# Side-chain replacements in a minibinder against an AbiEi antitoxin domain

Target, an AbiEi antitoxin C-terminal domain-containing protein from Anaerolineae: METSNFPTLVSQIYQSNLDLFTTKTLRDMMGENVPQATFFSMLGRLVKGKILQRLERDKYMLMGARIHDFRIANFLYEPSYVSLEAALNFHGVLSQFPYETASMTTRKPVTKIINGRTYRYVRIKTTLFWGYETIQRFLIAQPEKALLDLLYLKSKGLARIHIDELDLSKLDKVRFASYSKKFPPIKGTDIL

Starting binder, 63 residues: MDERSRRADRAIRRLVREVMAEAERNGSTDPIRERIRRLMENPSDDDATVRLIVALFQIVRRQ

Structure prediction before any mutation:
């Protein structure tokens, strides 16, 4: 059903059970017959009225929603999965909390600062874009893959790693060895 | 903001408190959902009505 007024759109947003919205999703809710000027006027009212908050161009979050930062990271730049220090910390391999959420992507690298949080996207070849799973509604590298992603970046001079800060007992040695074989040769993978 | 706007704000807050109290007595959000349903049968696009609808939806979502 197409909406033609603002209160109906507000109701649709809250009843959708979504927390994250693209401009396209919001446009689809309003219907294809809504003039572009009317659509952007209503979108402006949603933001000014604190129903949605704008994360960046074309990306919105329901005001007051409590969403894990990793799910936001997945939403901001697709395709991607959380990896590196953020994933290692999530899995208990690294005890220190990283200041940024780093994700792997097959797209151009980019860094985004959204609501005071830093989201970094590091490019990896399509042939290495694997080893992640869905946990708590976000895509995140398995601990072995997160470490290998980090070691791979270190081998290219693009990252630093402090091995003594890692709890390697949280890793499955067989899985790590198996995953390691799928990378180009990386120095230092014999730490397990 | 003029006195008419302040009067509307006070009325909105009072109405929200009354619906919340009823919901608490009933042990559910049903009174809040029913009020939203009535407002949505003939929705007005005026600022006061929209703010009331938003406030009620936000309360329901927190439950």
């Amino acid at each position: 059903m197409e909406t033609s007024n603002f209160p109906t759109l507000v109701s649709q947003i809250y009843q959708s059970n979504l927390d994250l919205f693209t401009t396209k999703t919001l446009r689809d809710m309003m219907g294809e017959n809504v003039p572009q000027a009317t659509f952007f006027s209503m979108l402006g009212r949603l933001v000014k009225g604190k129903i949605l908050q704008r994360l960046e161009r074309d990306k919105y979050m329901l005001m007051g929603a409590r969403i894990h930062d990793f799910r936001i990271a997945n939403f901001l730049y697709e395709p991607s999965y959380v990896s590196l220090e953020a994933a290692l910390n999530f899995h208990g391999v690294l005890s220190q909390f990283p200041y940024e959420t780093a994700s792997m992507t097959t797209r151009k690298p980019v860094t985004k600062i959204i609501n005071g949080r830093t989201y970094r996207y590091v490019r990896i070849k399509t042939t290495l874009f694997w080893g992640y799973e869905t946990i708590q509604r976000f895509l995140i590298a398995q601990p072995e893959k997160a470490l290998l992603d980090l070691l791979y970046l270190k081998s290219k001079g693009l990252a630093r790693i402090h091995i003594d800060e890692l709890d390697l007992s949280k890793l499955d040695k067989v899985r790590f060895a198996s995953y390691s074989k799928k990378f180009p040769p990386i120095k230092g993978t014999d730490i397990l | 903001m003029d006195e008419r706007s302040r009067r509307a704000d006070r009325a909105i807050r009072r109405l929200v408190r009354e619906v919340m109290a009823e919901a608490e007595r009933n042990g559910s959000t049903d009174p809040i959902r029913e009020r939203i349903r009535r407002l949505m049968e003939n929705p007005s696009d005026d600022d006061a009505t929209v703010r009331l609808i938003v406030a009620l939806f936000q309360i329901v979502r927190r439950q």

The site comprised the target's helical residues F6, P7, T8, V10, S11, Y14, Q15 and R45, loop residues L18, D19, K50, I51 and M63, and strand residue L62. The starting binder met it with M40 in helix 2, P43 and D45 in the following loop, and V50, V54, F57, Q58 and R61 in helix 3.

All structures and changes in binding described here were computed, not measured. Each trial modified the best design so far, called the reference, and was compared with it.

## Trial 1

With F57->L and R61->K, the binder was predicted to bind more weakly, and the starting design remained the reference. L57 reached target V10 but lost the ring's contact with Q15. K61 kept the salt bridge to target D19 but not the hydrogen bond to the L18 backbone. Either smaller side chain could have been responsible.

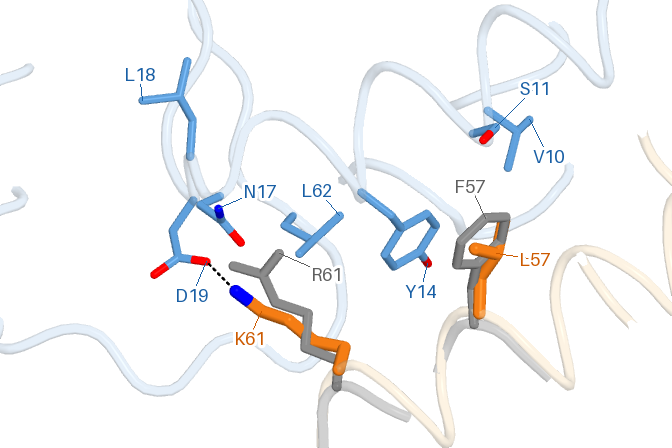
F57->L and R61->K near target S11, Y14, L18 and D19, with old side chains gray, new ones orange and target residues blue. The close-ups each come from a single predicted structure, whose polar contacts are dashed; the text goes by what most predictions agree on, which may be fewer bonds.

## Trial 2

M40->S, P43->N and S44->T sent computed binding sharply down and were discarded. Binder M40 and P43 had both rested against target P7. Their polar successors instead hydrogen-bonded to target S11 and T8, while T44 stayed peripheral. The new bonds apparently could not make up for the nonpolar packing surrendered.

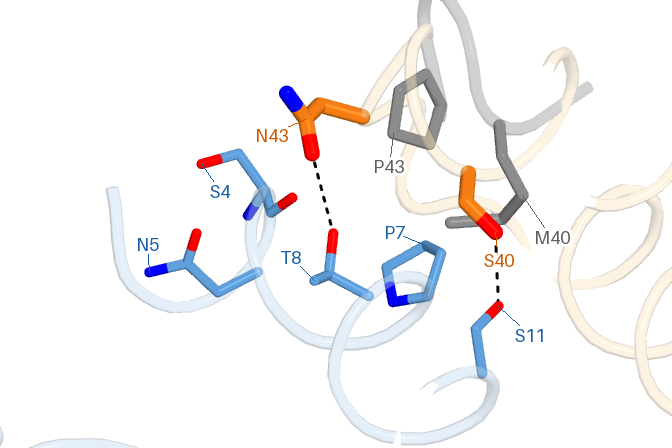
M40->S and P43->N with target S4, P7, T8 and S11.

## Trial 3

The pair V50->I and F57->K was predicted to bind far more weakly and was dropped. No reliable complex emerged, so new contacts could not be read. Lysine may have been a poor substitute for a ring lying against target S11, Y14 and Q15.

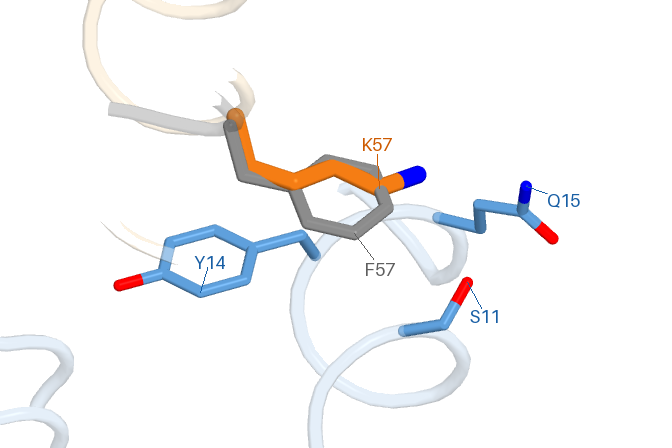
F57->K with target S11, Y14 and Q15.

## Trial 4

Computed binding went down with D45->E and V50->L, and neither was kept. E45 preserved the salt bridge to target R45 and added a hydrogen bond to the F6 backbone, while L50 touched target P7 as well as F6. Binder F57 lost its contact with target Q15, but otherwise the contacts offered little explanation.

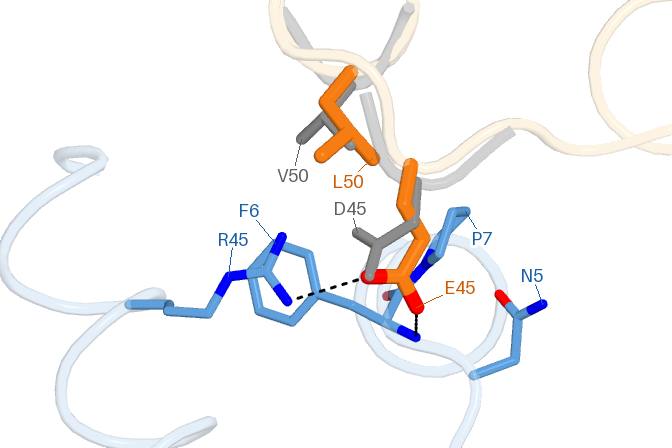
D45->E and V50->L with target F6, P7 and R45.

## Trial 5

M40->Q with D45->L lowered predicted binding steeply, leaving the reference unchanged. The complex could not be modelled with confidence. Leucine lacked the charge needed to pair with target R45, and glutamine put a polar amide where methionine had covered target P7 and S11. Either could have been costly.

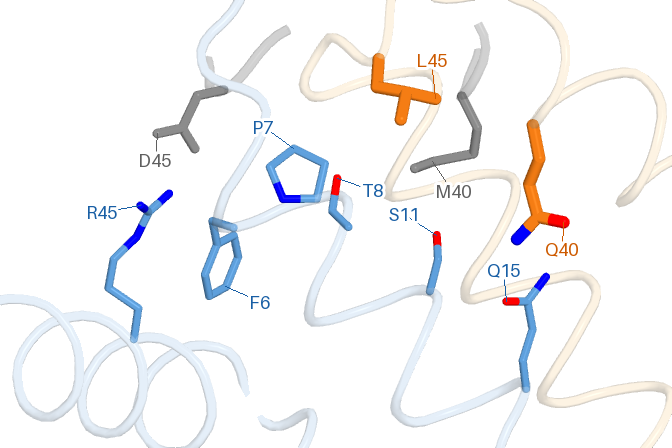
M40->Q and D45->L with target P7, S11 and R45.

## Trial 6

Combining M40->Q with R61->Y gave much weaker predicted binding, and the variant was set aside. Its placement on the target was again uncertain. Tyrosine could not reproduce the arginine's salt bridge to target D19, although M40->Q, shared with trial 5, might have explained both losses.

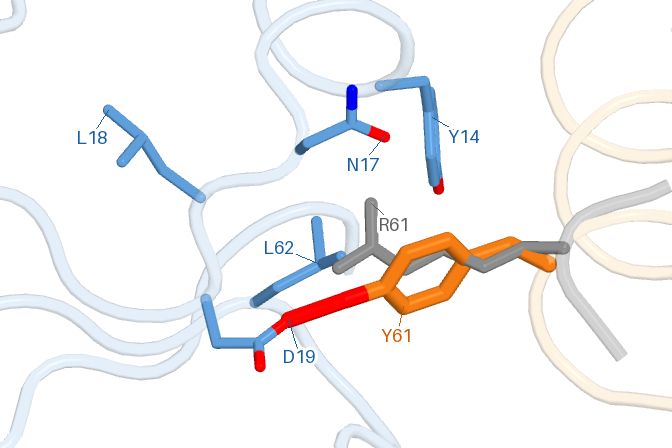
R61->Y with target Y14, L18, D19 and L62.

## Trial 7

With V50->I and F57->Y, the binder was predicted to bind more tightly and became the reference. I50 extended its packing from target F6 to P7. Y57 retained the ring's contacts with target S11, Y14 and Q15 and added hydrogen bonds to S11 and Q15, as suits a hydroxyl beside polar residues. Binder R61 exchanged its bond to the target L18 backbone for packing on Y14.

This variant differed from that of trial 3 only at position 57, so tyrosine was clearly favored over lysine there. How the gain divided between I50 and Y57 was unresolved.

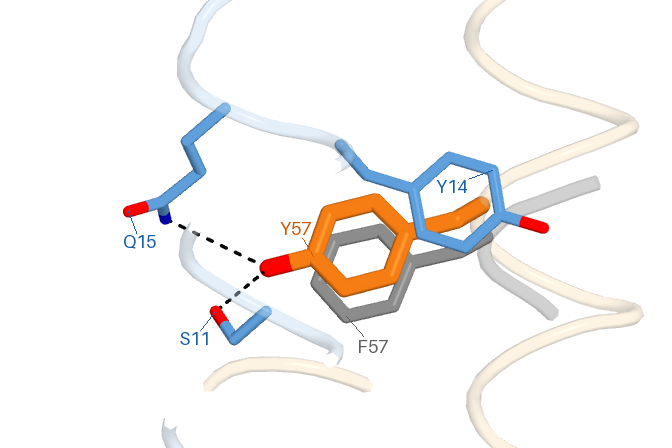
F57->Y with target S11, Y14 and Q15.

## Trial 8

I53->L, Q58->R and I59->L raised computed binding, and all were carried forward. Whereas I53 had only grazed target P7 and V10, L53 packed against both, perhaps because leucine branches farther from the backbone. R58 stayed against target Y14 and hydrogen-bonded to the K50 backbone. L59 made no lasting target contact, and binder D45 lost its packing on target P7.

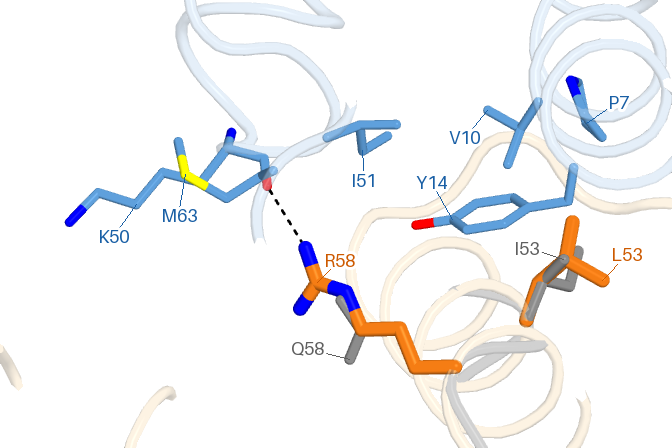
I53->L and Q58->R with target P7, V10, Y14 and K50.

## Trial 9

Computed binding went up with S44->D and V60->L, making this variant the reference. Binder position 44 only brushed target P7 before and after, and position 60 had no steady contact. Neighboring D45 regained its packing on target P7, possibly through a shift in the loop, but the new side chains' own contacts did not explain the gain.

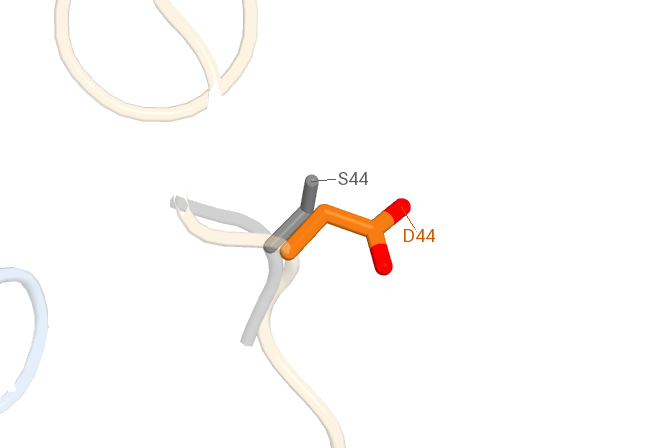
S44->D, with no target residue close enough to be drawn.

## Trial 10

M20->A and R58->Q left predicted binding about the same and were not adopted. Position 20, in binder helix 1, lay outside the interface. Q58 lost the hydrogen bond to the target K50 backbone and scarcely reached Y14. That bond therefore seemed dispensable, which suggested that L53 had mattered more in trial 8.

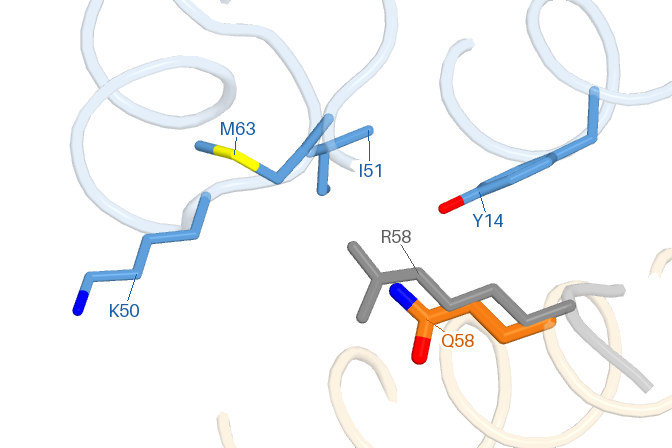
R58->Q with target Y14, K50, I51 and M63.

## Trial 11

The variant carrying V54->P and Y57->D was predicted to bind far more weakly and was rejected. It yielded no dependable bound structure. Proline probably disturbed helix 3 where valine had packed against target Y14 and I51, and aspartate removed the ring that had spanned target S11, Y14 and Q15.

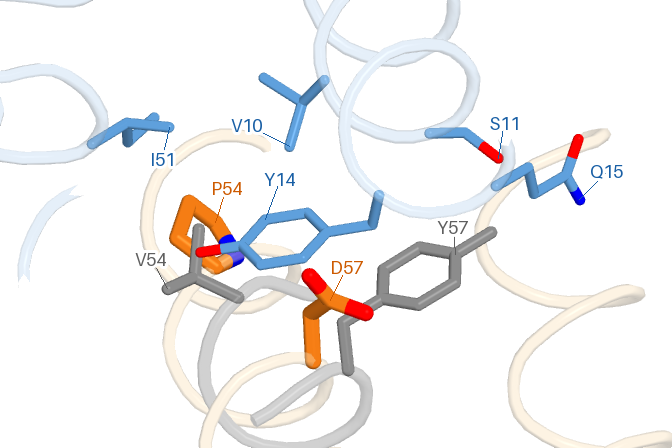
V54->P and Y57->D, laid onto the earlier design's pose, with target S11, Y14, Q15 and I51.

## Trial 12

D45->E, L53->T and R58->M brought a large fall in computed binding, so the reference stood. E45 still paired with target R45, but T53 gave up target P7 and V10, and binder I50 also lost P7. M58 could not hydrogen-bond to the target K50 backbone. Since that bond had seemed dispensable, thinner nonpolar packing was a likelier cause, although E45 had also accompanied the decline in trial 4.

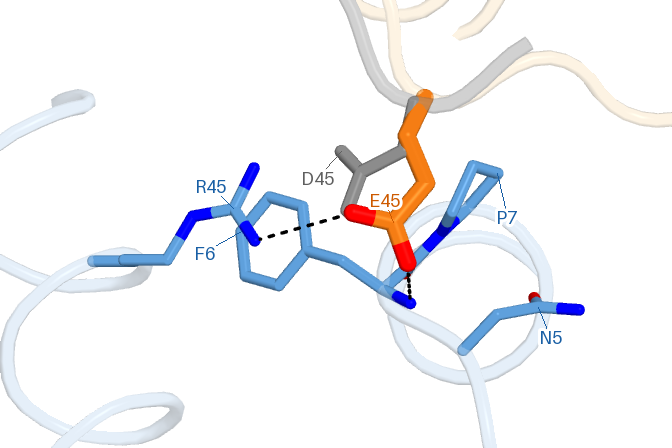
D45->E with target F6, P7 and R45.

## Trial 13

After P43->Y, D45->W and L53->I, predicted binding was much weaker, and none was retained. W45 touched target P7 but formed no salt bridge with target R45. Y43 and I53 made no steady target contact, and binder M40 also lost P7. Greater bulk in the loop thus came with less coverage of the target's proline.

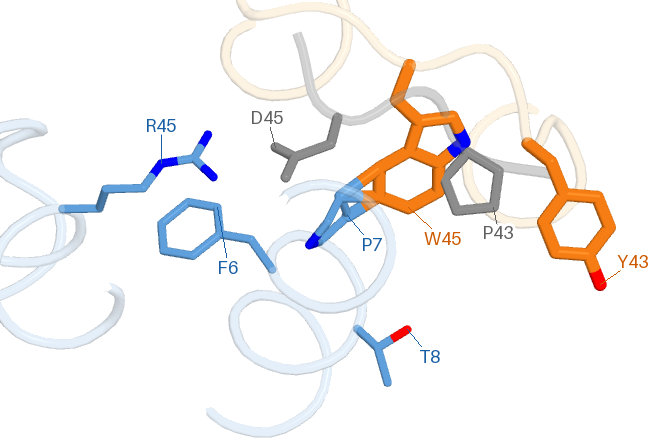
P43->Y and D45->W with target F6, P7, T8 and R45.

## Trial 14

Computed binding dropped steeply with D45->F and L53->M, which were discarded. M53 maintained leucine's contacts with target P7 and V10, and F45 still lay against P7. The evident loss was the salt bridge to target R45, pointing to the missing carboxylate, though a cost from methionine could not be excluded.

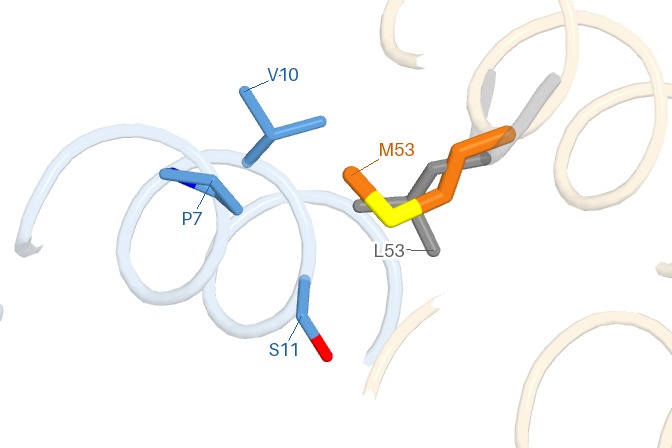
L53->M with target P7, V10 and S11.

## Trial 15

E41->A and R62->A produced essentially no change in computed binding, and the reference was kept. Neither position, in binder helices 2 and 3 respectively, held a steady target contact before or after, which probably explained the tolerance.

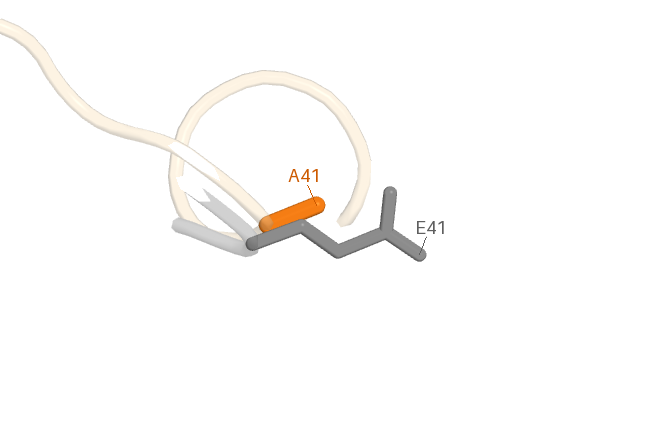
E41->A, with no target residue close enough to be drawn.

## Trial 16

With P43->I and L53->A, the binder was predicted to bind more weakly, and both were dropped. I43 still packed on target P7, but the short A53 lost P7 and V10. Binder M40 also lost target S11, and Y57 lost Q15, suggesting that the interface had loosened beyond the replaced residues.

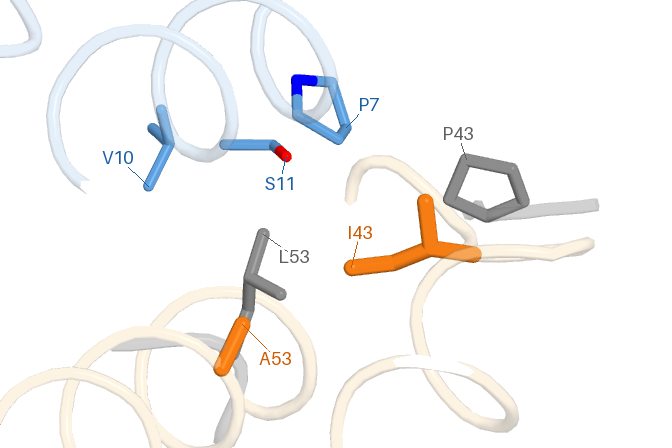
P43->I and L53->A with target P7, V10 and S11.

## The resulting design

The best design was that of trial 9, carrying S44->D, V50->I, I53->L, F57->Y, Q58->R, I59->L and V60->L. It was predicted to bind far more tightly than the starting binder, with a confidently modelled interface.

Final binder: MDERSRRADRAIRRLVREVMAEAERNGSTDPIRERIRRLMENPDDDDATIRLLVALYRLLRRQ

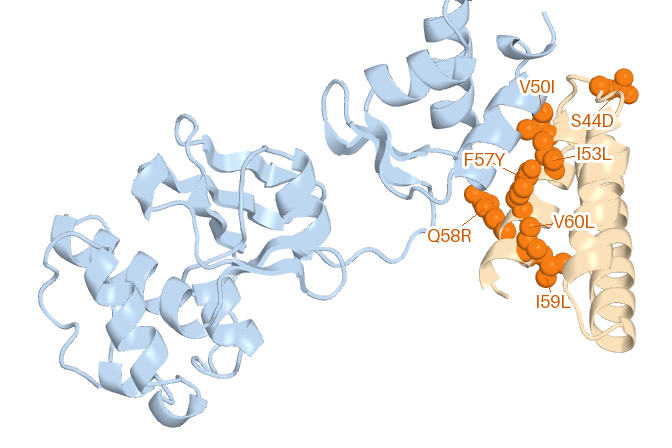
The whole final complex, with the target pale blue, the binder pale orange and side chains differing from the start as orange spheres.

## What the target favored

Because replacements were made in groups, preferences at single positions were largely inferred. The predictions favored nonpolar coverage of target F6, P7 and V10, supplied by binder M40, P43, I50 and L53, with V54 against target Y14 and I51. At binder position 57 they favored tyrosine, whose ring packed along target S11, Y14 and Q15 while it hydrogen-bonded to S11 and Q15. Two salt bridges flanked this core, binder D45 to target R45 and binder R61 to target D19. Binder positions 20, 41, 58 and 62 appeared more permissive.

The predictions argued against polar residues at binder position 40, small or β-branched ones at 53, charged ones at 57 and proline within helix 3. Every variant that replaced binder D45 or R61 had weaker computed binding, even when the charge was conserved.